# Shaping a nanobody interface against the sulfurtransferase PspE

A binder for this site on thiosulfate sulfurtransferase PspE, from Acholeplasma, has to serve two kinds of chemistry at once. The largely helical surface exposes leucines and isoleucines, which are favorable to bury, beside glutamates, a lysine and an arginine, which are costly to strip of water.

Target sequence: MFQKITTSELEKLMQLGNIKIIDVREKDEVDSGHIEGIIHIPLGELTSHLNKLKKNQVYYIICRTGNRSHIAAEILTELGYKVVNILGGMSCYNGELA

Starting nanobody (VHH) sequence: QVQLVESGGGLVQAGGTLKLSCAASGSSFRILRMAWYRQAPGKQRELVASILLGGYITYADSVKGRFTISKDNAENTLYLRMNSLKPEDTAVYYCKADVRRGNELALYWGQGTQVTVSS

In silico complex, binder last:
């Protein structure tokens, strides 16, 4: 279906640069702290913003705990996108915030 | 292809309740999202509530706590229960389905049902 990685694995990949992250949390959650450079698409609006995404690009999908991002990853995978779900979400993320 | 038929609209006094239905029919299809939108006179069409494959639900701030979206998967029918209705809720309510077709998204809209809330 789609791959899954931990927040620790995500943090290591971020140090290598040029990964694309979609944050599917609500605006107020993102405003309270988020990873710099994320593509913000609230889960409920996901299918309305597909024009922001490319099928030849891998996207790492994050939410607060991993549940919403799992749903997003299922939908995007069904539509032919390449995605990875971040287990534990922002709750387990220990990197820098913007 | 998918056809969407809304029902349940009408005239109701402020504080009242209505239940909208949207029946989805057609050939074999996989619905990724169903949603209610509304358009008041002179305004842009806006999202009211949505439900995704897997059951994730979103509400517009203006309807949270008053409206409830649900879906009967066996009947492919989307519902919107509207409680504590206000004149500001007066609009044409549209059902939308986002349907998987191969690797593409196909969008279907209903014809709309009028909801009028009198003060």
């Amino acid at each position: 279906m789609f791959q899954k990685i931990t927040t620790s694995e995500l943090e290591k990949l971020m140090q290598l640069g040029n990964i694309k992250i979609i944050d599917v949390r609500e605006k107020d959650e993102v405003d309270s702290g988020h990873i710099e450079g994320i593509i913000h698409i609230p889960l409920g609006e996901l299918t309305s913003h597909l024009n922001k995404l490319k099928k030849n690009q891998v996207y790492y999908i994050i939410c607060r705990t991993g549940n919403r991002s799992h749903i997003a990853a299922e939908i995007l995978t069904e539509l032919g996108y390449k995605v990875v779900n971040i287990l534990g979400g922002m709750s387990c993320y220990n990197g820098e915030l913007a | 292809q998918v056809q969407l038929v809304e029902s349940g609209g009408g005239l109701v006094q402020a504080g009242g309740t209505l239940k909208l239905s949207c029946a989805a029919s057609g050939s074999s299809f996989r619905i990724l999202r169903m949603a209610w939108y509304r358009q008041a006179p002179g305004k842009q069409r806006e999202l009211v509530a949505s439900i995704l494959l897997g059951g994730y639900i979103t509400y517009a701030d203006s309807v949270k706590g008053r409206f409830t979206i649900s879906k009967d998967n066996a009947e492919n029918t989307l519902y919107l229960r509207m409680n504590s209705l206000k004149p500001e809720d007066t609009a044409v309510y549209y059902c939308k389905a986002d349907v998987r077709r191969g690797n593409e998204l196909a969008l279907y809209w209903g014809q709309g049902t009028q909801v009028t809330v009198s003060s």

All structures and effects on binding here are computed predictions, not measurements. Residues are numbered sequentially along each chain, without an antibody numbering scheme.

At the start, binder Leu32, Leu52, Tyr56 and Leu105 cover a hydrophobic patch that includes target Leu43, Leu50, Ile75 and Leu79. Binder Arg30 and Arg100 form salt bridges with target Glu78, and binder Asp98 hydrogen-bonds to target Thr47. Each design mutates the best binder so far, called the template, and is compared with it.

## 1. N103Y

Compared with the template, the binder carrying N103Y shows a predicted gain in affinity. In CDR3, Asn103 rests against target Leu79 and hydrogen-bonds through its backbone to target Lys55. Tyrosine keeps both interactions and also reaches target Gly80, while binder Arg100 settles against target Glu78. The broad ring probably helps by covering more surface. N103Y joins the template.

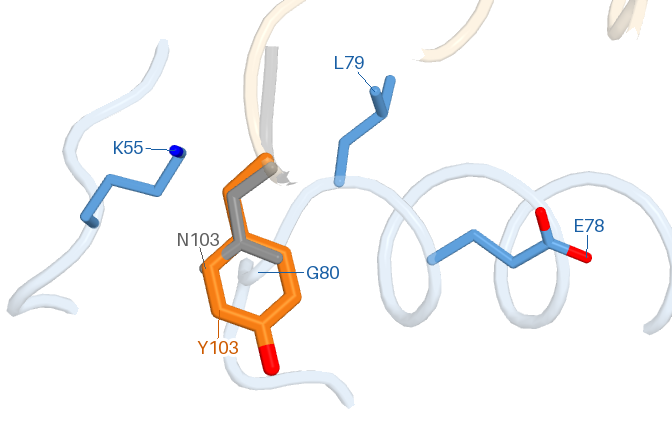
N103Y, with the old side chain in gray, the new one in orange, and target Lys55, Glu78, Leu79 and Gly80 in blue. Here and below, any dashes link polar atoms that lie close in one sampled model; only those that persist from model to model count as bonds in the text.

## 2. A106Y

A106Y leaves predicted affinity about as it is. Neither alanine nor tyrosine at this CDR3 position makes lasting contact with the target, so the added ring seems to have nothing to bury itself against. The template keeps Ala106.

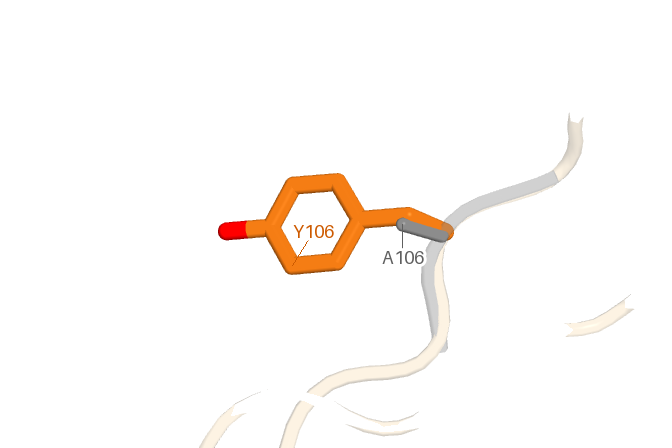
A106Y, with no target residue near enough to be drawn.

## 3. E104V

E104V is expected to leave the strength of the complex essentially unchanged. In this template, CDR3 residue Glu104 only grazes target Lys55 and Leu79, and valine only grazes Leu79. Removing a charge so loosely engaged apparently costs little, and the template keeps Glu104.

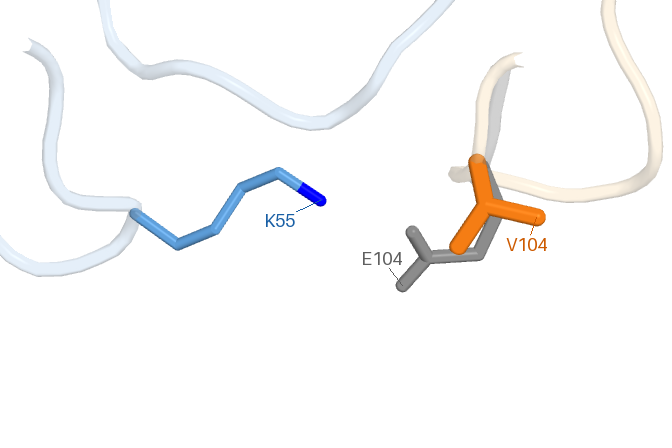
E104V beside target Lys55.

## 4. L32M

L32M appears inconsequential for modelled binding. In CDR1, Leu32 lies against target Leu79, whereas the more flexible methionine lies against target Ile75 and Glu78. Binder Arg33 also picks up a hydrogen bond to target Ser48. This looks like an even trade between nonpolar side chains, and Leu32 stays.

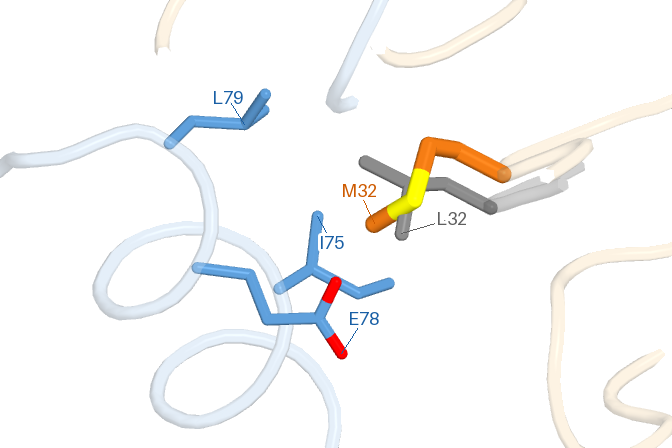
L32M among target Ile75, Glu78 and Leu79.

## 5. L32Q

Relative to the template, the L32Q design shows a large predicted loss of affinity. Leu32 sits against target Leu79, but the glutamine variant cannot be placed reliably on the target, so its contacts are unknown. Since methionine is tolerated and similar in size to glutamine, the likely problem is a polar amide facing hydrophobic surface. The mutation is dropped.

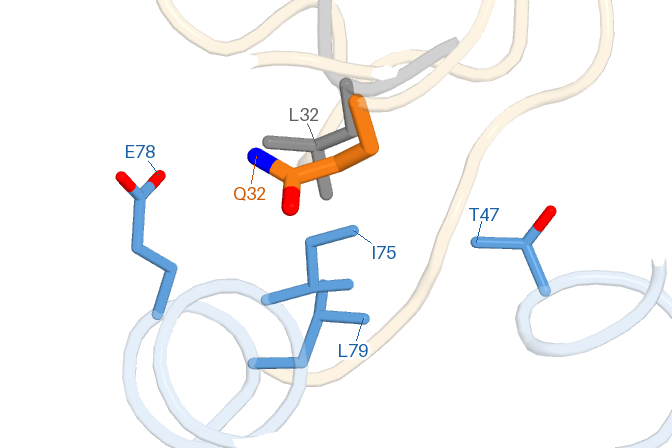
L32Q laid onto the template's pose, near target Thr47, Ile75, Glu78 and Leu79.

## 6. S28N/G102D

S28N/G102D improves predicted affinity. Position 28, in CDR1, has no persistent target contact as serine or asparagine. In CDR3, Gly102 brushes target Glu78, and aspartate makes no lasting contact.

Elsewhere, binder Leu32 gains packing against target Ile75 and Glu78, and binder Leu53 against Ile75, while binder Arg33 loses its hydrogen bond to the backbone of target Gly44. The loops may be settling differently, but the contacts do not show why, and neither mutation can be credited alone. Both enter the template.

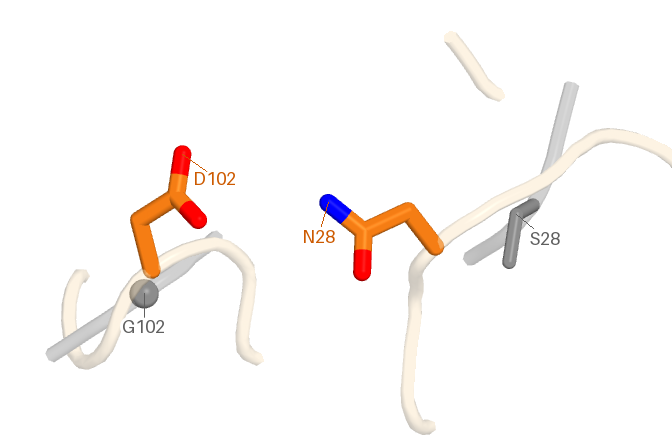
S28N/G102D, with no target residue close enough to be shown.

## 7. E104Y

E104Y is expected to weaken the complex. In the current template, binder Glu104 forms a salt bridge with target Lys55, and tyrosine exchanges it for a glancing touch on target Leu79. Binder Leu32 and Leu53 also lose their packing on target Ile75, although binder Arg33 regains its bond to target Gly44.

The contrast with E104V in design 3 suggests that the charge matters once it has a partner, so a position's tolerance can depend on the template. Glu104 stays.

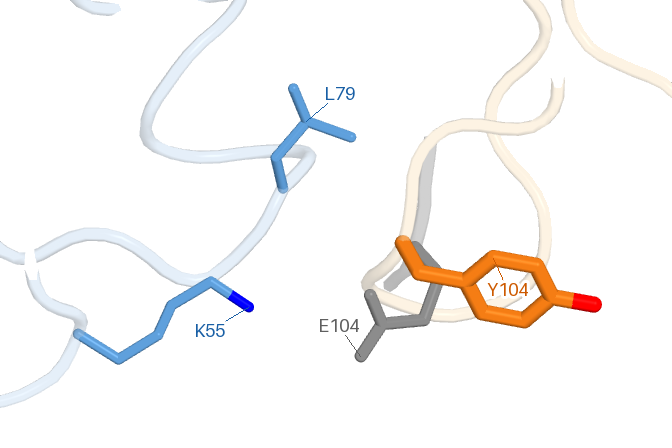
E104Y near target Lys55 and Leu79.

## 8. Y56D/Y103M

Y56D/Y103M appears highly detrimental to modelled binding. In the template, Tyr56 of CDR2 lies against target Leu43 and Arg68, and the backbone of binder Tyr103 bonds to target Lys55. The variant has no dependable bound arrangement to inspect. A short, charged aspartate is plausibly a poor substitute for a ring covering leucine, but this design cannot separate the two mutations. Neither is kept.

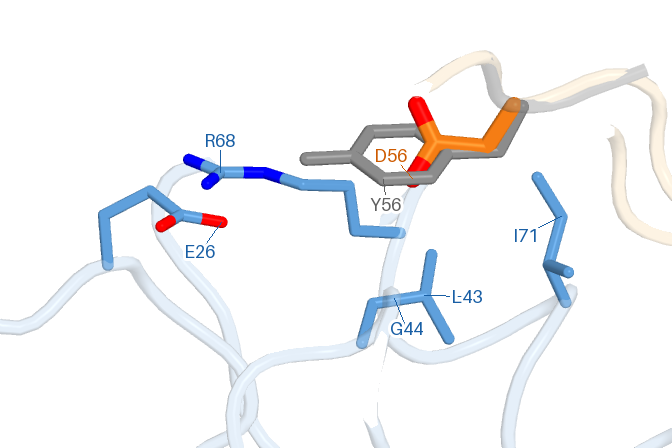
Y56D laid onto the template's pose, near target Glu26, Leu43, Gly44, Arg68 and Ile71.

## 9. R33K

Against the template, the binder carrying R33K shows a gain in computed affinity. Arg33, in CDR1, only skims target Gly44 and Thr47, whereas lysine donates a hydrogen bond to the Gly44 backbone. The positive charge is preserved, and the compact ammonium group may fit this carbonyl more readily than the broad guanidinium does. R33K is carried forward.

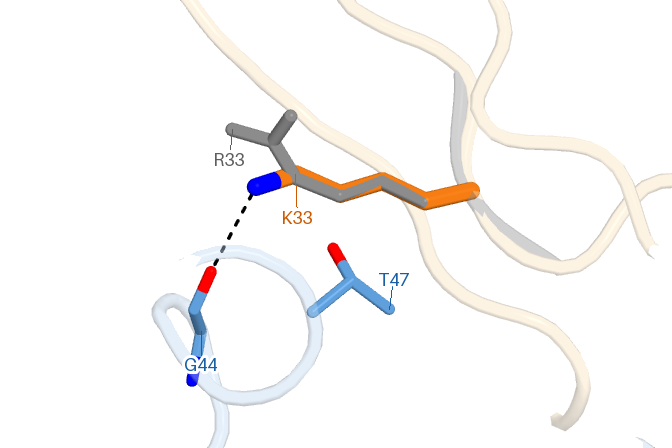
R33K beside target Gly44 and Thr47.

## 10. L105I

L105I weakens predicted affinity. Leucine and isoleucine at this CDR3 position both nestle against target Thr47 and Leu50, so the contacts do not explain the loss. Isoleucine branches closer to the backbone, which may alter the fit or the shape of the loop. The template keeps Leu105.

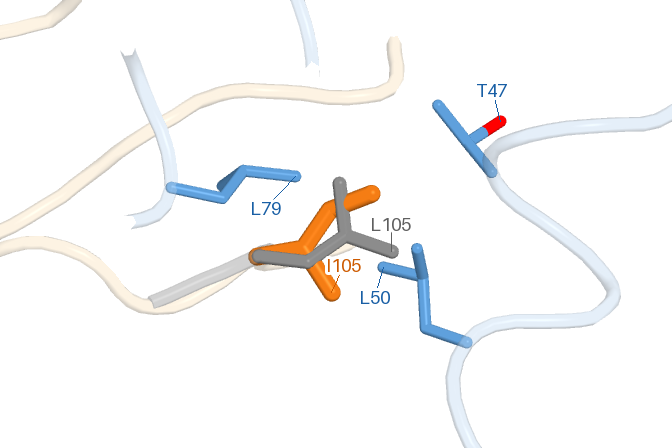
L105I near target Thr47, Leu50 and Leu79.

## 11. L52P/R100L

L52P/R100L is expected to weaken the complex greatly. In CDR2, Leu52 spans target Leu43 and Ile75, while proline meets target Gly44 instead. In CDR3, Leu100 preserves the arginine's packing against target Glu78 and Leu79 but cannot form its salt bridge to Glu78.

The surrounding interface shifts too. Binder Leu32 moves from target Glu78 and Leu79 to Thr47, binder Tyr56 trades target Leu43 for Glu26, and binder Arg30 gains a salt bridge with target Glu74. Lost hydrophobic cover and lost charge pairing could each contribute, and both mutations are discarded.

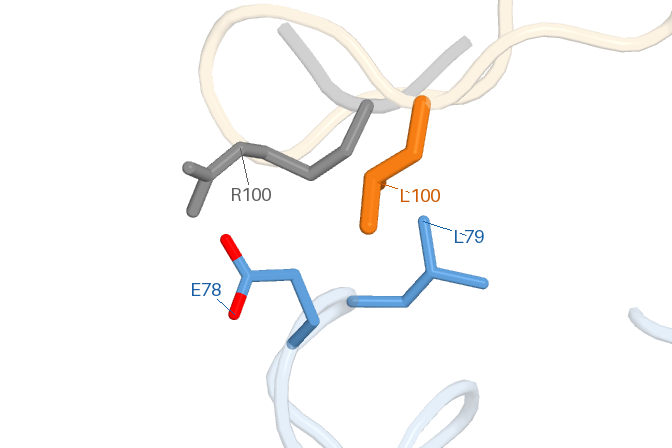
R100L beside target Glu78 and Leu79.

## 12. Y56M

Y56M appears strongly detrimental to predicted binding. Binder Tyr56 contacts target Leu43 and Arg68, and methionine retains only Leu43. Hydrophobicity alone therefore seems insufficient: a flat aromatic ring can lie against both a leucine and an arginine in a way that a thin, flexible chain may not. This also fits design 8, which removes the same ring. Tyr56 stays.

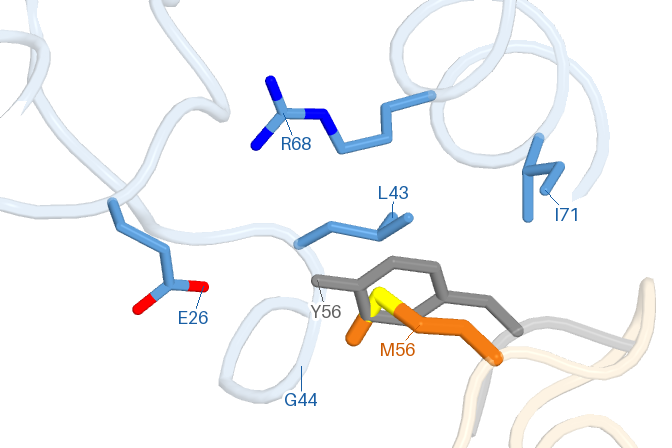
Y56M among target Glu26, Leu43, Gly44, Arg68 and Ile71.

## 13. K33E/Y103N

Compared with the template, the K33E/Y103N design shows a large loss of predicted affinity. Binder Lys33 bonds to the backbone of target Gly44, and binder Tyr103 engages target Lys55 and Leu79, but the variant yields no trustworthy placement for comparison. Glutamate cannot donate a hydrogen bond to a carbonyl, and Y103N undoes the favorable mutation of design 1. Both may hurt, in unknown shares, and the template is unchanged.

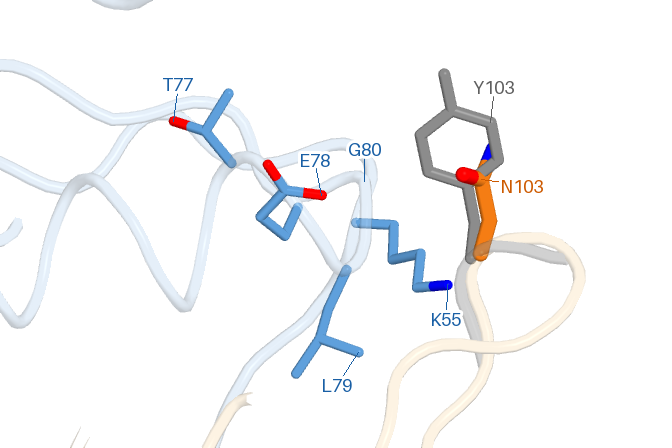
Y103N near target Lys55, Thr77, Glu78, Leu79 and Gly80.

## 14. L53P

L53P sharply lowers computed affinity. Leu53, in CDR2, presses against target Ile75, whereas proline makes only faint contact with target Ile71. Besides giving up that packing, proline restricts the backbone and removes its amide hydrogen, so it may also distort the loop. The mutation is dropped.

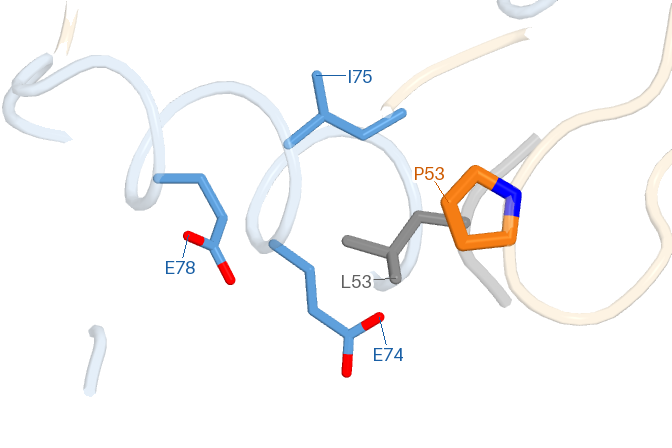
L53P near target Glu74, Ile75 and Glu78.

## 15. E104V/L105V

E104V/L105V is expected to make the complex weaker. Binder Val104 loses the salt bridge to target Lys55 and merely brushes target Leu79. Binder Val105 leaves target Thr47 and Leu50 for Leu79. Target Glu78 also loses its packing with binder Leu32 and its salt bridge with binder Arg100, while Leu32 gains target Thr47 and binder Tyr56 gains target Gly44.

E104V is neutral in design 3, but that template lacks the Lys55 salt bridge, so L105V cannot be assigned the whole loss. Neither mutation is kept.

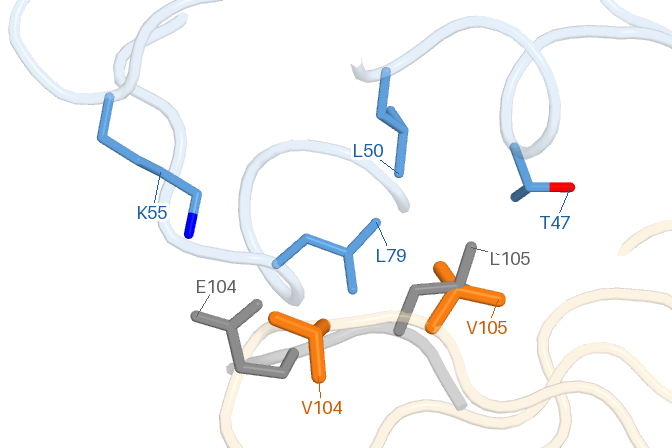
E104V/L105V near target Thr47, Leu50, Lys55 and Leu79.

## 16. L53G

L53G appears detrimental to modelled binding. Glycine has no side chain to replace the packing of binder Leu53 on target Ile75, and binder Leu32 also slips off target Glu78. Glycine and proline both forfeit Ile75, which suggests that this contact matters, and the larger loss with proline may reflect added backbone strain. Leu53 stays.

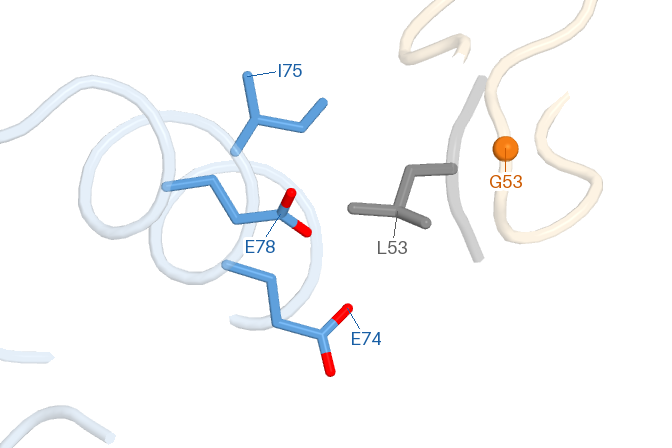
L53G near target Glu74, Ile75 and Glu78.

## The resulting binder and what the target wants

The best binder is design 9, which carries S28N/R33K/G102D/N103Y. Its predicted binding is far better than that of the starting nanobody, and its interface is modelled with confidence.

Final sequence: QVQLVESGGGLVQAGGTLKLSCAASGSNFRILKMAWYRQAPGKQRELVASILLGGYITYADSVKGRFTISKDNAENTLYLRMNSLKPEDTAVYYCKADVRRDYELALYWGQGTQVTVSS

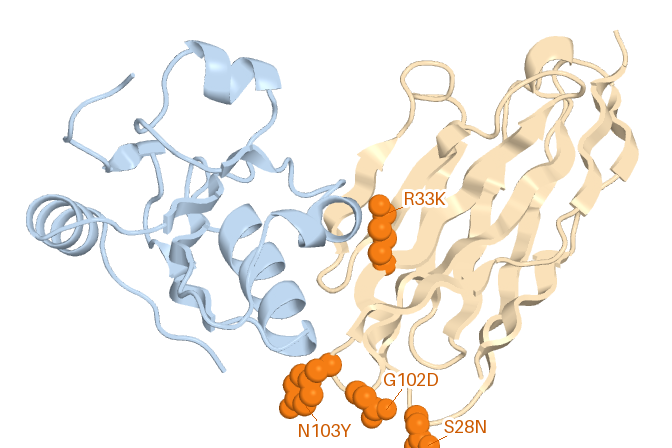
The final complex, with the target in pale blue, the binder in pale orange and the side chains of S28N/R33K/G102D/N103Y as orange spheres.

The predictions favor well-fitted nonpolar cover for the hydrophobic patch. Binder Leu52 lies on target Leu43 and Ile75, binder Leu53 on Ile75, and binder Leu105 on target Thr47 and Leu50. Binder position 32, by target Glu78 and Leu79, accepts leucine or methionine. Tyrosine is preferred at binder position 56, against target Leu43 and Arg68, and at 103, against target Leu79.

Around this patch, the models favor matched polar partners: binder Arg30 and Arg100 for target Glu78, binder Glu104 for target Lys55, binder Asp98 for target Thr47, and binder Lys33 for the backbone of target Gly44. Of these, Arg30 and Asp98 are never mutated, and Arg100 only in a pair. Binder Asn28 and Asp102 are favored together, apparently through an indirect effect.

The predictions argue against a polar side chain at binder position 32, loss of the ring at 56, proline or glycine at 53, and beta-branched residues at 105. They also caution against removing a charge that already has a partner across the interface.